The target is signal recognition particle 19 kDa protein from an unclassified Candidatus Bathyarchaeota archaeon.

Target sequence: MMLASNSKSIMPTNRGRIMHKKDKIILWPIYFDAAKTRGQGRRVPKTLAVPSPRIDELKEAVERLGLKYEMLLEASYPKTPWLKTGALLIDRNEKKNDLVKKVAKQLLKLREKFSSK

Starting nanobody, numbered sequentially along the chain: QVQLVESGGGLVQAGGSLRLSCAASGFTEPILYAAWYRQAPGKEREWVAAIIYDDGTTKYADSVKGRFTISRDNAKNTVYLQMNSLKPEDTAVYYCYVLSTRAYWGQGTQVTVSA

Structure prediction before any mutation:
């Protein structure tokens, strides 16, 4: 099992912003999956979704948004515990629904780049 | 040390109610979500309900929607499963599950629903 992080700058500072572990938002690939219903786990409209999104694509989308993240490579969406799709942890700096929309739009941009070839 | 202690299982007649508790202790990292799973004899473990801590979202398996409620008490660091209108097919060992930096499982509590 592996937990990966691209943020080490959160380590203890006394400037009053991040002295304690920050609230996290968890994102699963299924949130963005055009082949799934909302009941199955999708959290965006199909027009903002992509088929079969992968954790590495979510990672790239989050990186392009300039967000700090940690990876939980063995995480599963609760409804499907046997599918180890992974998940991302993002520091909470906005509402989850707003973050989810931003990531969805970035995923679409990534997929349009490759699909136009 | 991380511990998950389930309680509240038992024998109940169909139509009855039970409340399961899962007391979590020893966590140094934030809990990301908690869930209940169940396993009937000779069957695979199946997901029952989950609560995602970052926005309080609750999700339920179709077989328990409207009858079961997952909740938490942050002050007690405890997760609950209120089970109403119990049916014989709800008979199983119920397991608490917590995701933090890794997954943790409780040891299970037996629920038996008699006809």
């Amino acid at each position: 099992m592996m937990l990966a992080s691209n943020s080490k700058s959160i380590m203890p500072t006394n400037r009053g912003r991040i002295m304690h572990k920050k609230d996290k938002i968890i994102l699963w690939p299924i949130y963005f999956d055009a082949a799934k219903t909302r009941g199955q786990g999708r959290r965006v409209p199909k027009t903002l979704a992509v088929p079969s999104p992968r954790i590495d694509e979510l990672k790239e989308a989050v990186e392009r948004l300039g967000l700090k993240y940690e990876m939980l490579l063995e995480a599963s969406y609760p409804k499907t515990p046997w599918l180890k799709t992974g998940a991302l942890l993002i520091d909470r700096n906005e509402k989850k629904n707003d973050l989810v929309k931003k990531v969805a739009k970035q995923l679409l941009k990534l997929r349009e780049k490759f699909s136009s070839k | 040390q991380v511990q998950l202690v389930e309680s509240g299982g038992g024998l109940v007649q169909a139509g009855g109610s039970l409340r399961l508790s899962c007391a979590a202790s020893g966590f140094t990292e934030p809990i990301l979500y908690a869930a209940w799973y169940r396993q009937a004899p000779g069957k695979e473990r199946e997901w029952v309900a989950a609560i995602i801590y970052d926005d309080g979202t609750t999700k339920y398996a179709d077989s328990v929607k409207g009858r079961f409620t997952i909740s938490r008490d942050n002050a007690k660091n405890t997760v609950y499963l209120q089970m109403n209108s119990l049916k014989p097919e709800d008979t199983a060992v119920y397991y608490c599950y917590v995701l933090s930096t890794r997954a943790y499982w409780g040891q299970g509590t037996q629920v038996t629903v008699s006809a």

All structures and binding effects described here are computed predictions, and none has been measured.

## Trial 1: Tyr33→Pro

The nanobody's CDR1 receives Tyr33→Pro, and the modelled interaction gets much weaker. In the starting design, Tyr33 rests against the target's Trp28 and Pro78 and hydrogen-bonds to the backbone of Ser76. The variant has no reliable placement on the target. Proline has little reach and constrains the backbone, so it probably cannot cover the same nonpolar patch.

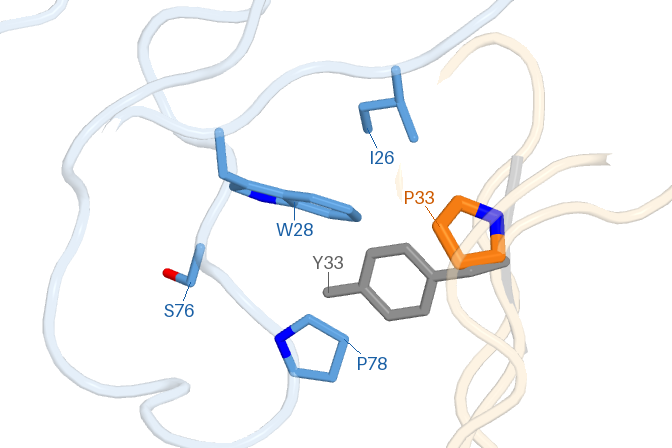
Tyr33→Pro laid onto the earlier pose, with the old side chain gray, the new one orange, and target residues including Trp28, Ser76 and Pro78 blue. Only one of the repeated predictions is pictured each time, with dashes for its possible hydrogen bonds; some don't hold up in repeat predictions, and the text doesn't count them.

## Trial 2: Asp54→Gly

With Asp54→Gly in CDR2, the nanobody is predicted to bind far more weakly. Asp54 forms a salt bridge with the target's Lys96, lies against that lysine and Ile25, and hydrogen-bonds to the backbone of Ile26, while its own backbone bonds to Arg92. Glycine has no side chain to supply the charge or the packing, which likely explains why no dependable pose emerges.

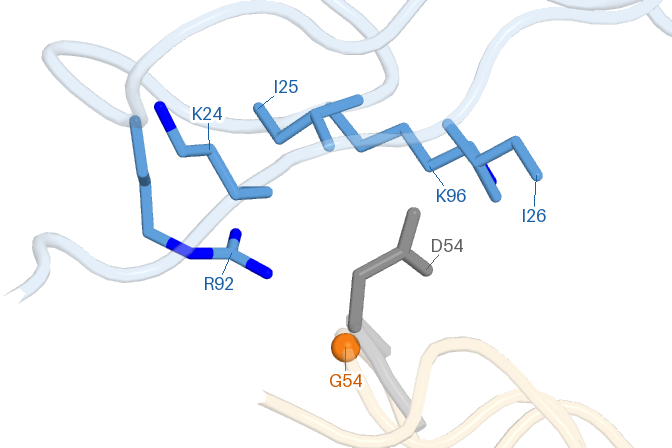
Asp54→Gly overlaid on the earlier pose, near target Ile25, Ile26, Arg92 and Lys96.

## Trial 3: Leu32→Phe and Tyr33→Lys

Together, Leu32→Phe and Tyr33→Lys underperform badly in silico. Both CDR1 residues originally meet nonpolar parts of the target: Leu32 touches Leu89, and Tyr33 covers Trp28 and Pro78. Phenylalanine adds bulk and lysine brings a charge to that surface. Either could be responsible, and the variant's position is too uncertain to show new contacts.

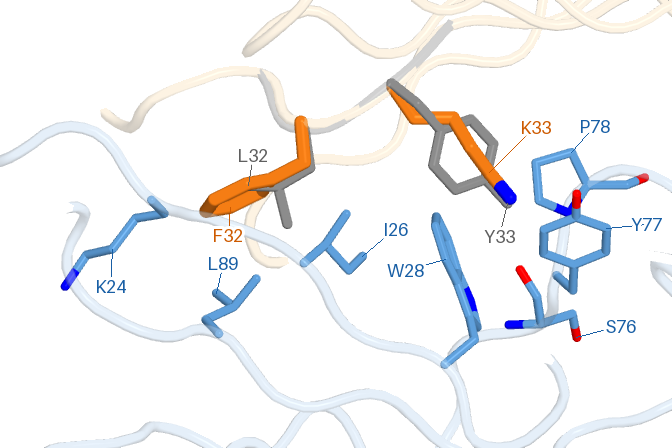
Leu32→Phe and Tyr33→Lys on the earlier pose, with target Trp28, Pro78 and Leu89.

## Trial 4: Pro30→Gln and Asp54→Ile

This trial pairs Pro30→Gln in CDR1 with Asp54→Ile in CDR2. The modelled interaction gets much weaker, and the complex has no trustworthy arrangement. Pro30 has no lasting contact with the target, whereas isoleucine at 54 can form neither the salt bridge to target Lys96 nor a side-chain hydrogen bond. That makes position 54 the likelier cause, though losing proline could also loosen CDR1.

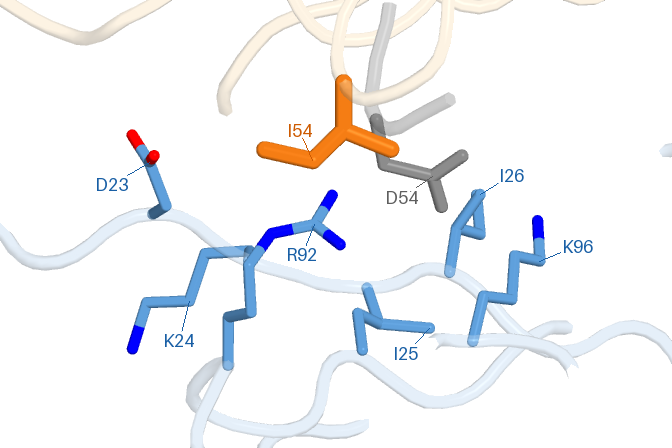
Asp54→Ile placed on the earlier pose, beside target Ile25, Ile26, Arg92 and Lys96.

## Trial 5: Asp55→Trp

Next in CDR2 comes Asp55→Trp, which is predicted to bind far more weakly. Asp55 makes a salt bridge with the target's Arg43 and sits against Lys96. Tryptophan puts a large neutral ring between these basic residues, and the nanobody no longer settles convincingly on the target. The missing negative charge is a plausible reason, perhaps compounded by crowding.

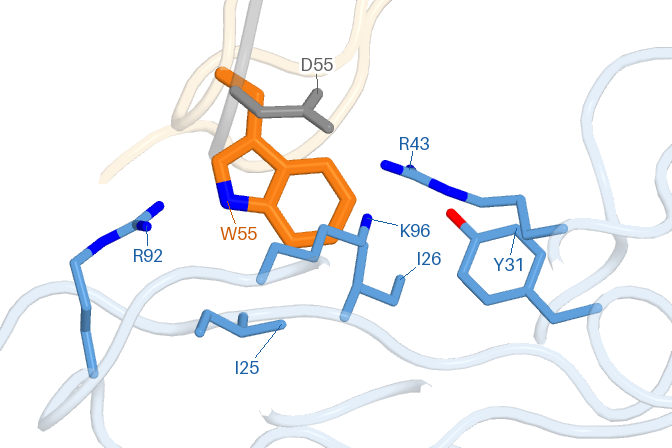
Asp55→Trp superimposed on the earlier pose, with target Arg43 and Lys96.

## Trial 6: Leu32→Val

Leu32→Val leaves the modelled interaction essentially unchanged. Valine keeps leucine's contact with target Leu89 and also touches Ile26. Elsewhere, the nanobody's Leu99 meets target Leu72, while its Asp55 stops resting against Lys96. This spot seems to accept either aliphatic side chain, and the starting design remains the best design so far.

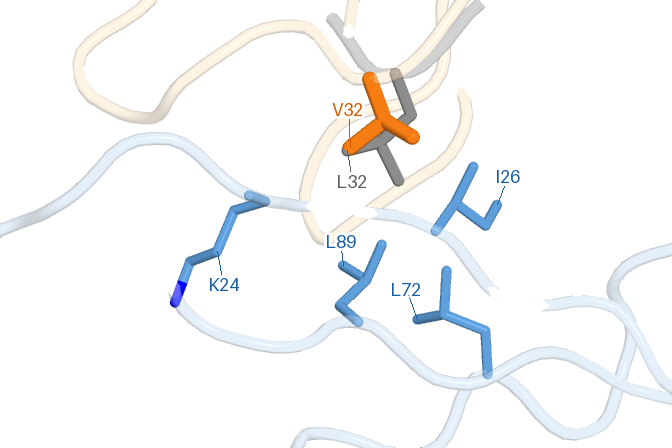
Leu32→Val among target Lys24, Ile26, Leu72 and Leu89.

## Trial 7: Glu29→Ser

After Glu29→Ser in CDR1, the nanobody is predicted to bind about as tightly as before. The pose moves, but neither glutamate nor serine stays in contact with the target. A negative charge appears to matter little here, where it has no steady partner. The change is not kept.

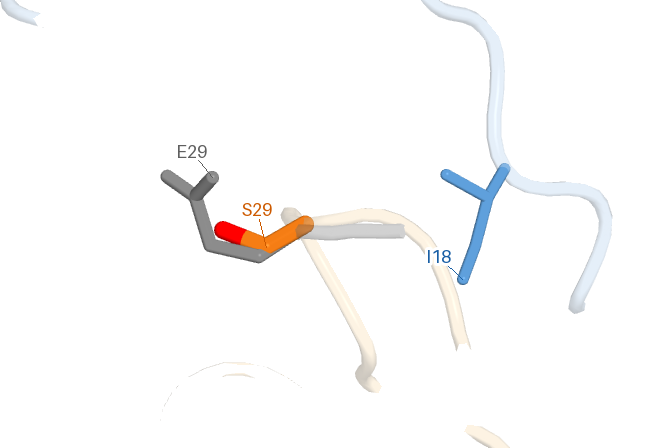
Glu29→Ser near target Ile18, with the old binder laid onto the new pose.

## Trial 8: Ala50→Ser and Asp55→Ser

Two CDR2 changes, Ala50→Ser and Asp55→Ser, make the modelled interaction much weaker. The first puts a hydroxyl where alanine's methyl group meets target Pro78. The second removes the charge that pairs with target Arg43. No credible pose remains, and while the result resembles the earlier loss of Asp55, either serine could contribute.

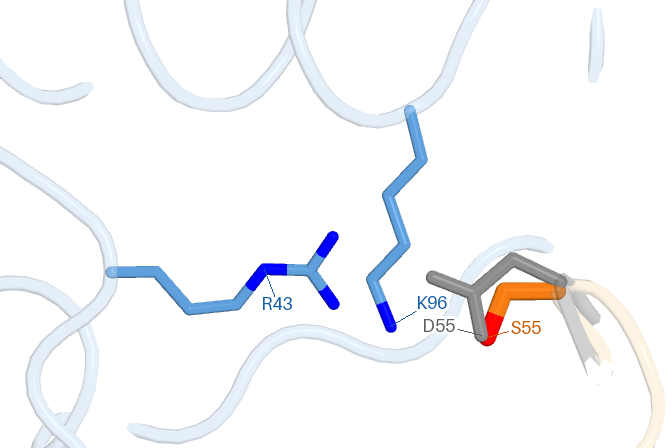
Asp55→Ser on the earlier pose, beside target Arg43 and Lys96.

## Trial 9: Tyr33→Asp

The Tyr33→Asp variant underperforms by a wide margin in silico and cannot be placed reliably. A short, charged side chain replaces the ring that lies on the target's Trp28 and Pro78. Although aspartates suit the basic site facing CDR2, burying one against these nonpolar rings would probably cost its surrounding water with little in return.

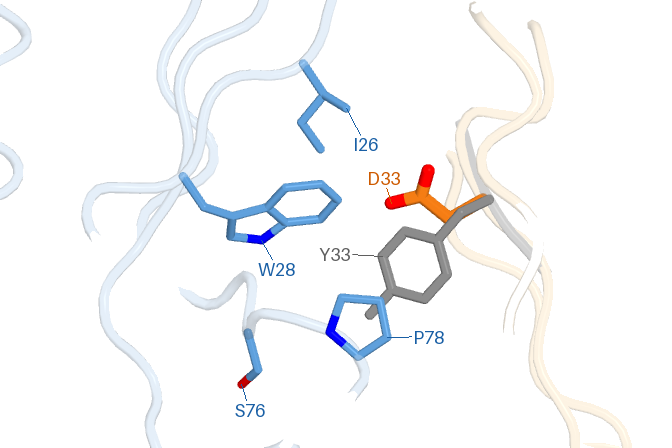
Tyr33→Asp overlaid on the earlier pose, with target Trp28, Ser76 and Pro78.

## Trial 10: Asp54→Met and Asp55→Phe

Combining Asp54→Met with Asp55→Phe gives a nanobody predicted to bind far more weakly. Neither hydrophobic replacement can make the aspartates' salt bridges to target Lys96 and Arg43, and the pose becomes unreliable. The two effects cannot be separated, but nonpolar bulk looks like a poor substitute for charge at this site.

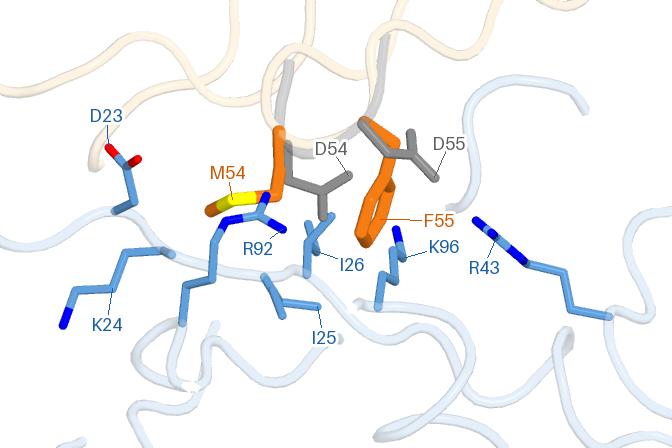
Asp54→Met and Asp55→Phe laid onto the earlier pose, near target Ile25, Arg43, Arg92 and Lys96.

## Trial 11: Thr101→Asn

In CDR3, Thr101→Asn makes the modelled interaction stronger. Threonine lies against Leu3 near the target's N-terminus, while asparagine gives up that contact and only grazes target Leu72. These contacts do not explain the gain. The variant becomes the best design so far, and Asn101 is carried forward.

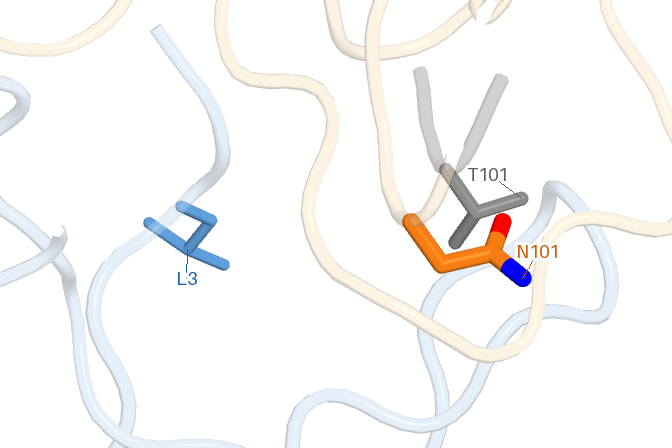
Thr101→Asn shown with target Leu3.

## Trial 12: Tyr33→Leu

Tyr33→Leu outperforms the best design so far in silico. Leucine keeps the contacts with target Trp28 and Pro78 but loses the hydrogen bond to Ser76, and the nanobody's Leu99 in CDR3 now reaches Trp28 too. That hydrogen bond appears dispensable. Leucine may be large enough to cover the nonpolar patch yet compact enough to let Leu99 share it. Leu33 is kept alongside Asn101.

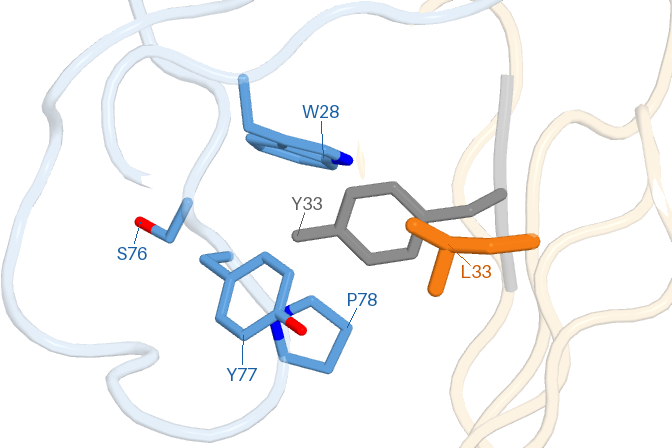
Tyr33→Leu beside target Trp28, Ser76, Tyr77 and Pro78.

## Trial 13: Pro30→Ala and Leu33→Phe

With Pro30→Ala and Leu33→Phe, the design is predicted to bind more weakly. Position 30 has no steady contact before or after, and phenylalanine touches target Trp28 and Pro78 just as leucine does. However, the nanobody's Leu99 leaves Trp28 while its Ile52 moves into contact, recalling the arrangement with tyrosine. A ring at 33 may keep Leu99 away, though the proline change could also matter. Neither is kept.

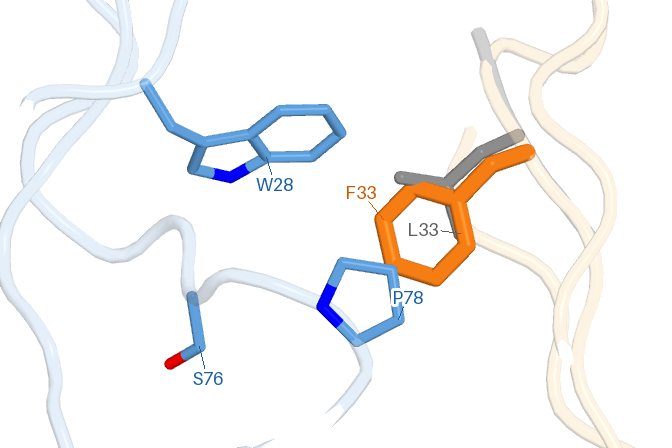
Leu33→Phe with target Trp28, Ser76 and Pro78.

## Trial 14: Arg102→Thr

The CDR3 change Arg102→Thr makes no appreciable difference in silico. Neither residue holds a contact with the target, so removing this positive charge apparently has little bearing on the interface. The best design so far retains Arg102.

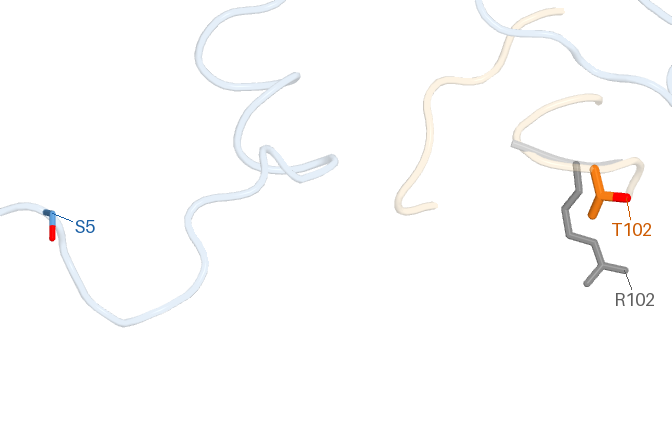
Arg102→Thr near target Ser5.

## Trial 15: Thr28→Ile and Leu32→Trp

The modelled interaction gets weaker when Thr28→Ile and Leu32→Trp are made together in CDR1. Position 28 makes no persistent contact in either form. In the best design so far, Leu32 touches both Ile26 and Leu89 of the target, whereas tryptophan keeps Leu89 but trades Ile26 for Lys24. The ring may be too large to nestle against both aliphatic residues, although its effect is not isolated. Both changes are dropped.

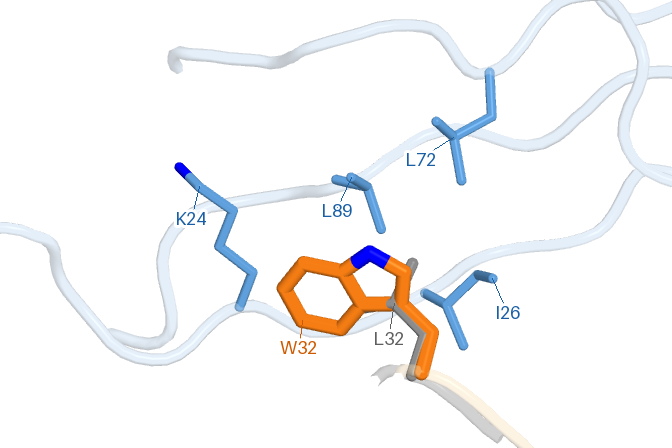
Leu32→Trp among target Lys24, Ile26, Leu72 and Leu89.

## Trial 16: Thr57→Asp and Lys59→Gln

A design with Thr57→Asp and Lys59→Gln in CDR2 is predicted to bind more tightly. Aspartate, like threonine, only brushes target Arg43. Lysine has marginal contact with target Arg38 and Tyr77, while glutamine forms a hydrogen bond to Tyr77. Both changes also make the nanobody more negative near the target's arginines. The new bond, the charge shift or both could account for the gain, and the pair joins Leu33 and Asn101 in the best design so far.

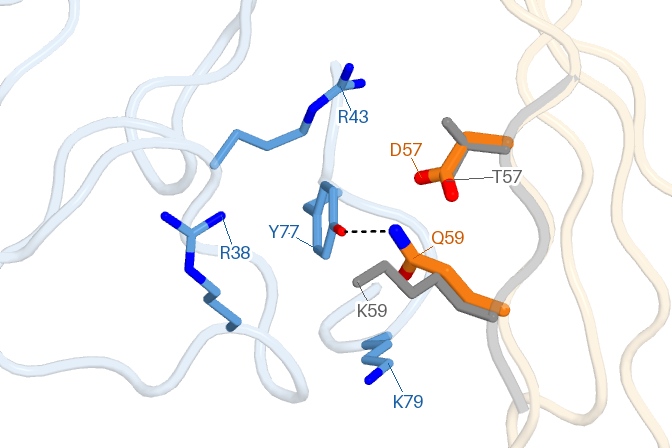
Thr57→Asp and Lys59→Gln with target Arg38, Arg43, Tyr77 and Lys79.

## Trial 17: Asp54→Gln

Asp54→Gln underperforms severely in silico, leaving the nanobody without a dependable pose. Glutamine can still make hydrogen bonds, but it is longer than aspartate and has no charge to pair with target Lys96. Taken with the other replacements here, this suggests that polarity alone is insufficient and that the site needs aspartate's charge, its short reach or both.

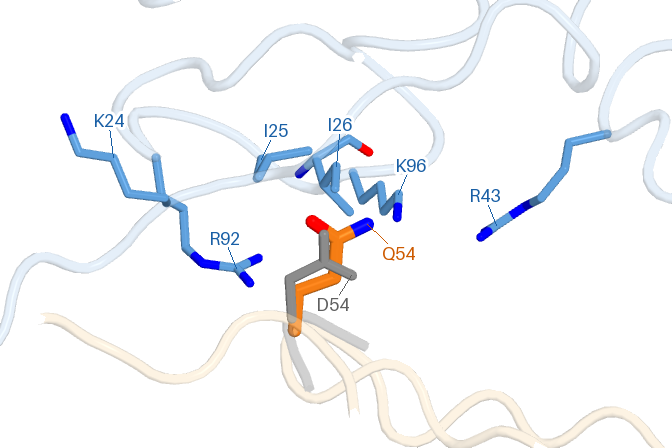
Asp54→Gln placed on the earlier pose, near target Ile25, Ile26, Arg92 and Lys96.

## Trial 18: Leu33→Trp

Under Leu33→Trp, the modelled interaction gets much weaker. Tryptophan still touches target Trp28 and Pro78, and the nanobody's Asp55 even gains a salt bridge to Lys96, so the contacts alone do not account for the drop. The bulky ring may fit awkwardly, consistent with leucine also doing better than tyrosine. Leu33 stays.

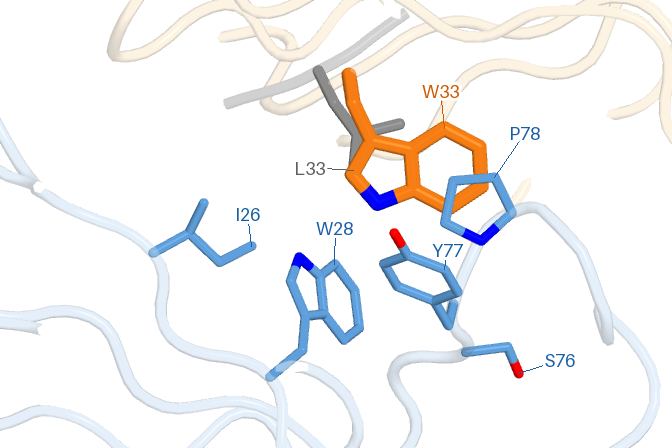
Leu33→Trp beside target Ile26, Trp28, Ser76, Tyr77 and Pro78.

## The final design

The best design overall comes from trial 16 and carries Tyr33→Leu, Thr57→Asp, Lys59→Gln and Thr101→Asn. It is predicted to bind far more tightly than the starting nanobody, with moderate confidence in the modelled interface.

Final sequence: QVQLVESGGGLVQAGGSLRLSCAASGFTEPILLAAWYRQAPGKEREWVAAIIYDDGDTQYADSVKGRFTISRDNAKNTVYLQMNSLKPEDTAVYYCYVLSNRAYWGQGTQVTVSA

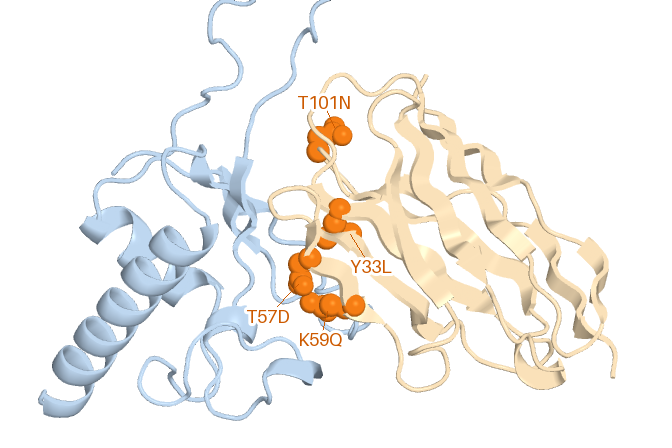
The whole final complex, with the target pale blue, the binder pale orange and the side chains that differ from the start as orange spheres.

## What this target wants

The predictions favor acidic side chains facing the target's basic residues. The nanobody's Asp54 pairs with Lys96 and bonds to the backbone of Ile26, while Asp55 pairs with Arg43. Every variant that replaces either aspartate fares far worse. Nearby, the predictions favor Asp57 and Gln59 as a pair, with the glutamine hydrogen-bonding to target Tyr77.

On the nonpolar surface, they favor medium-sized aliphatic side chains. Leucine is the best residue tried at nanobody position 33, where it covers target Trp28 and Pro78, with Leu99 also meeting Trp28. Leucine or valine suits position 32, against target Ile26 and Leu89. The nanobody's Tyr37, Trp47 and Ala50 gather around target Pro78, though none is tested on its own. Asn101 is favored for reasons the contacts leave unclear.

The changes to avoid, on these predictions, are neutral residues at nanobody positions 54 and 55, and proline, aspartate or tryptophan at 33. Lysine or phenylalanine at 33 and large rings at 32 also look unfavorable, although that evidence comes only from paired changes.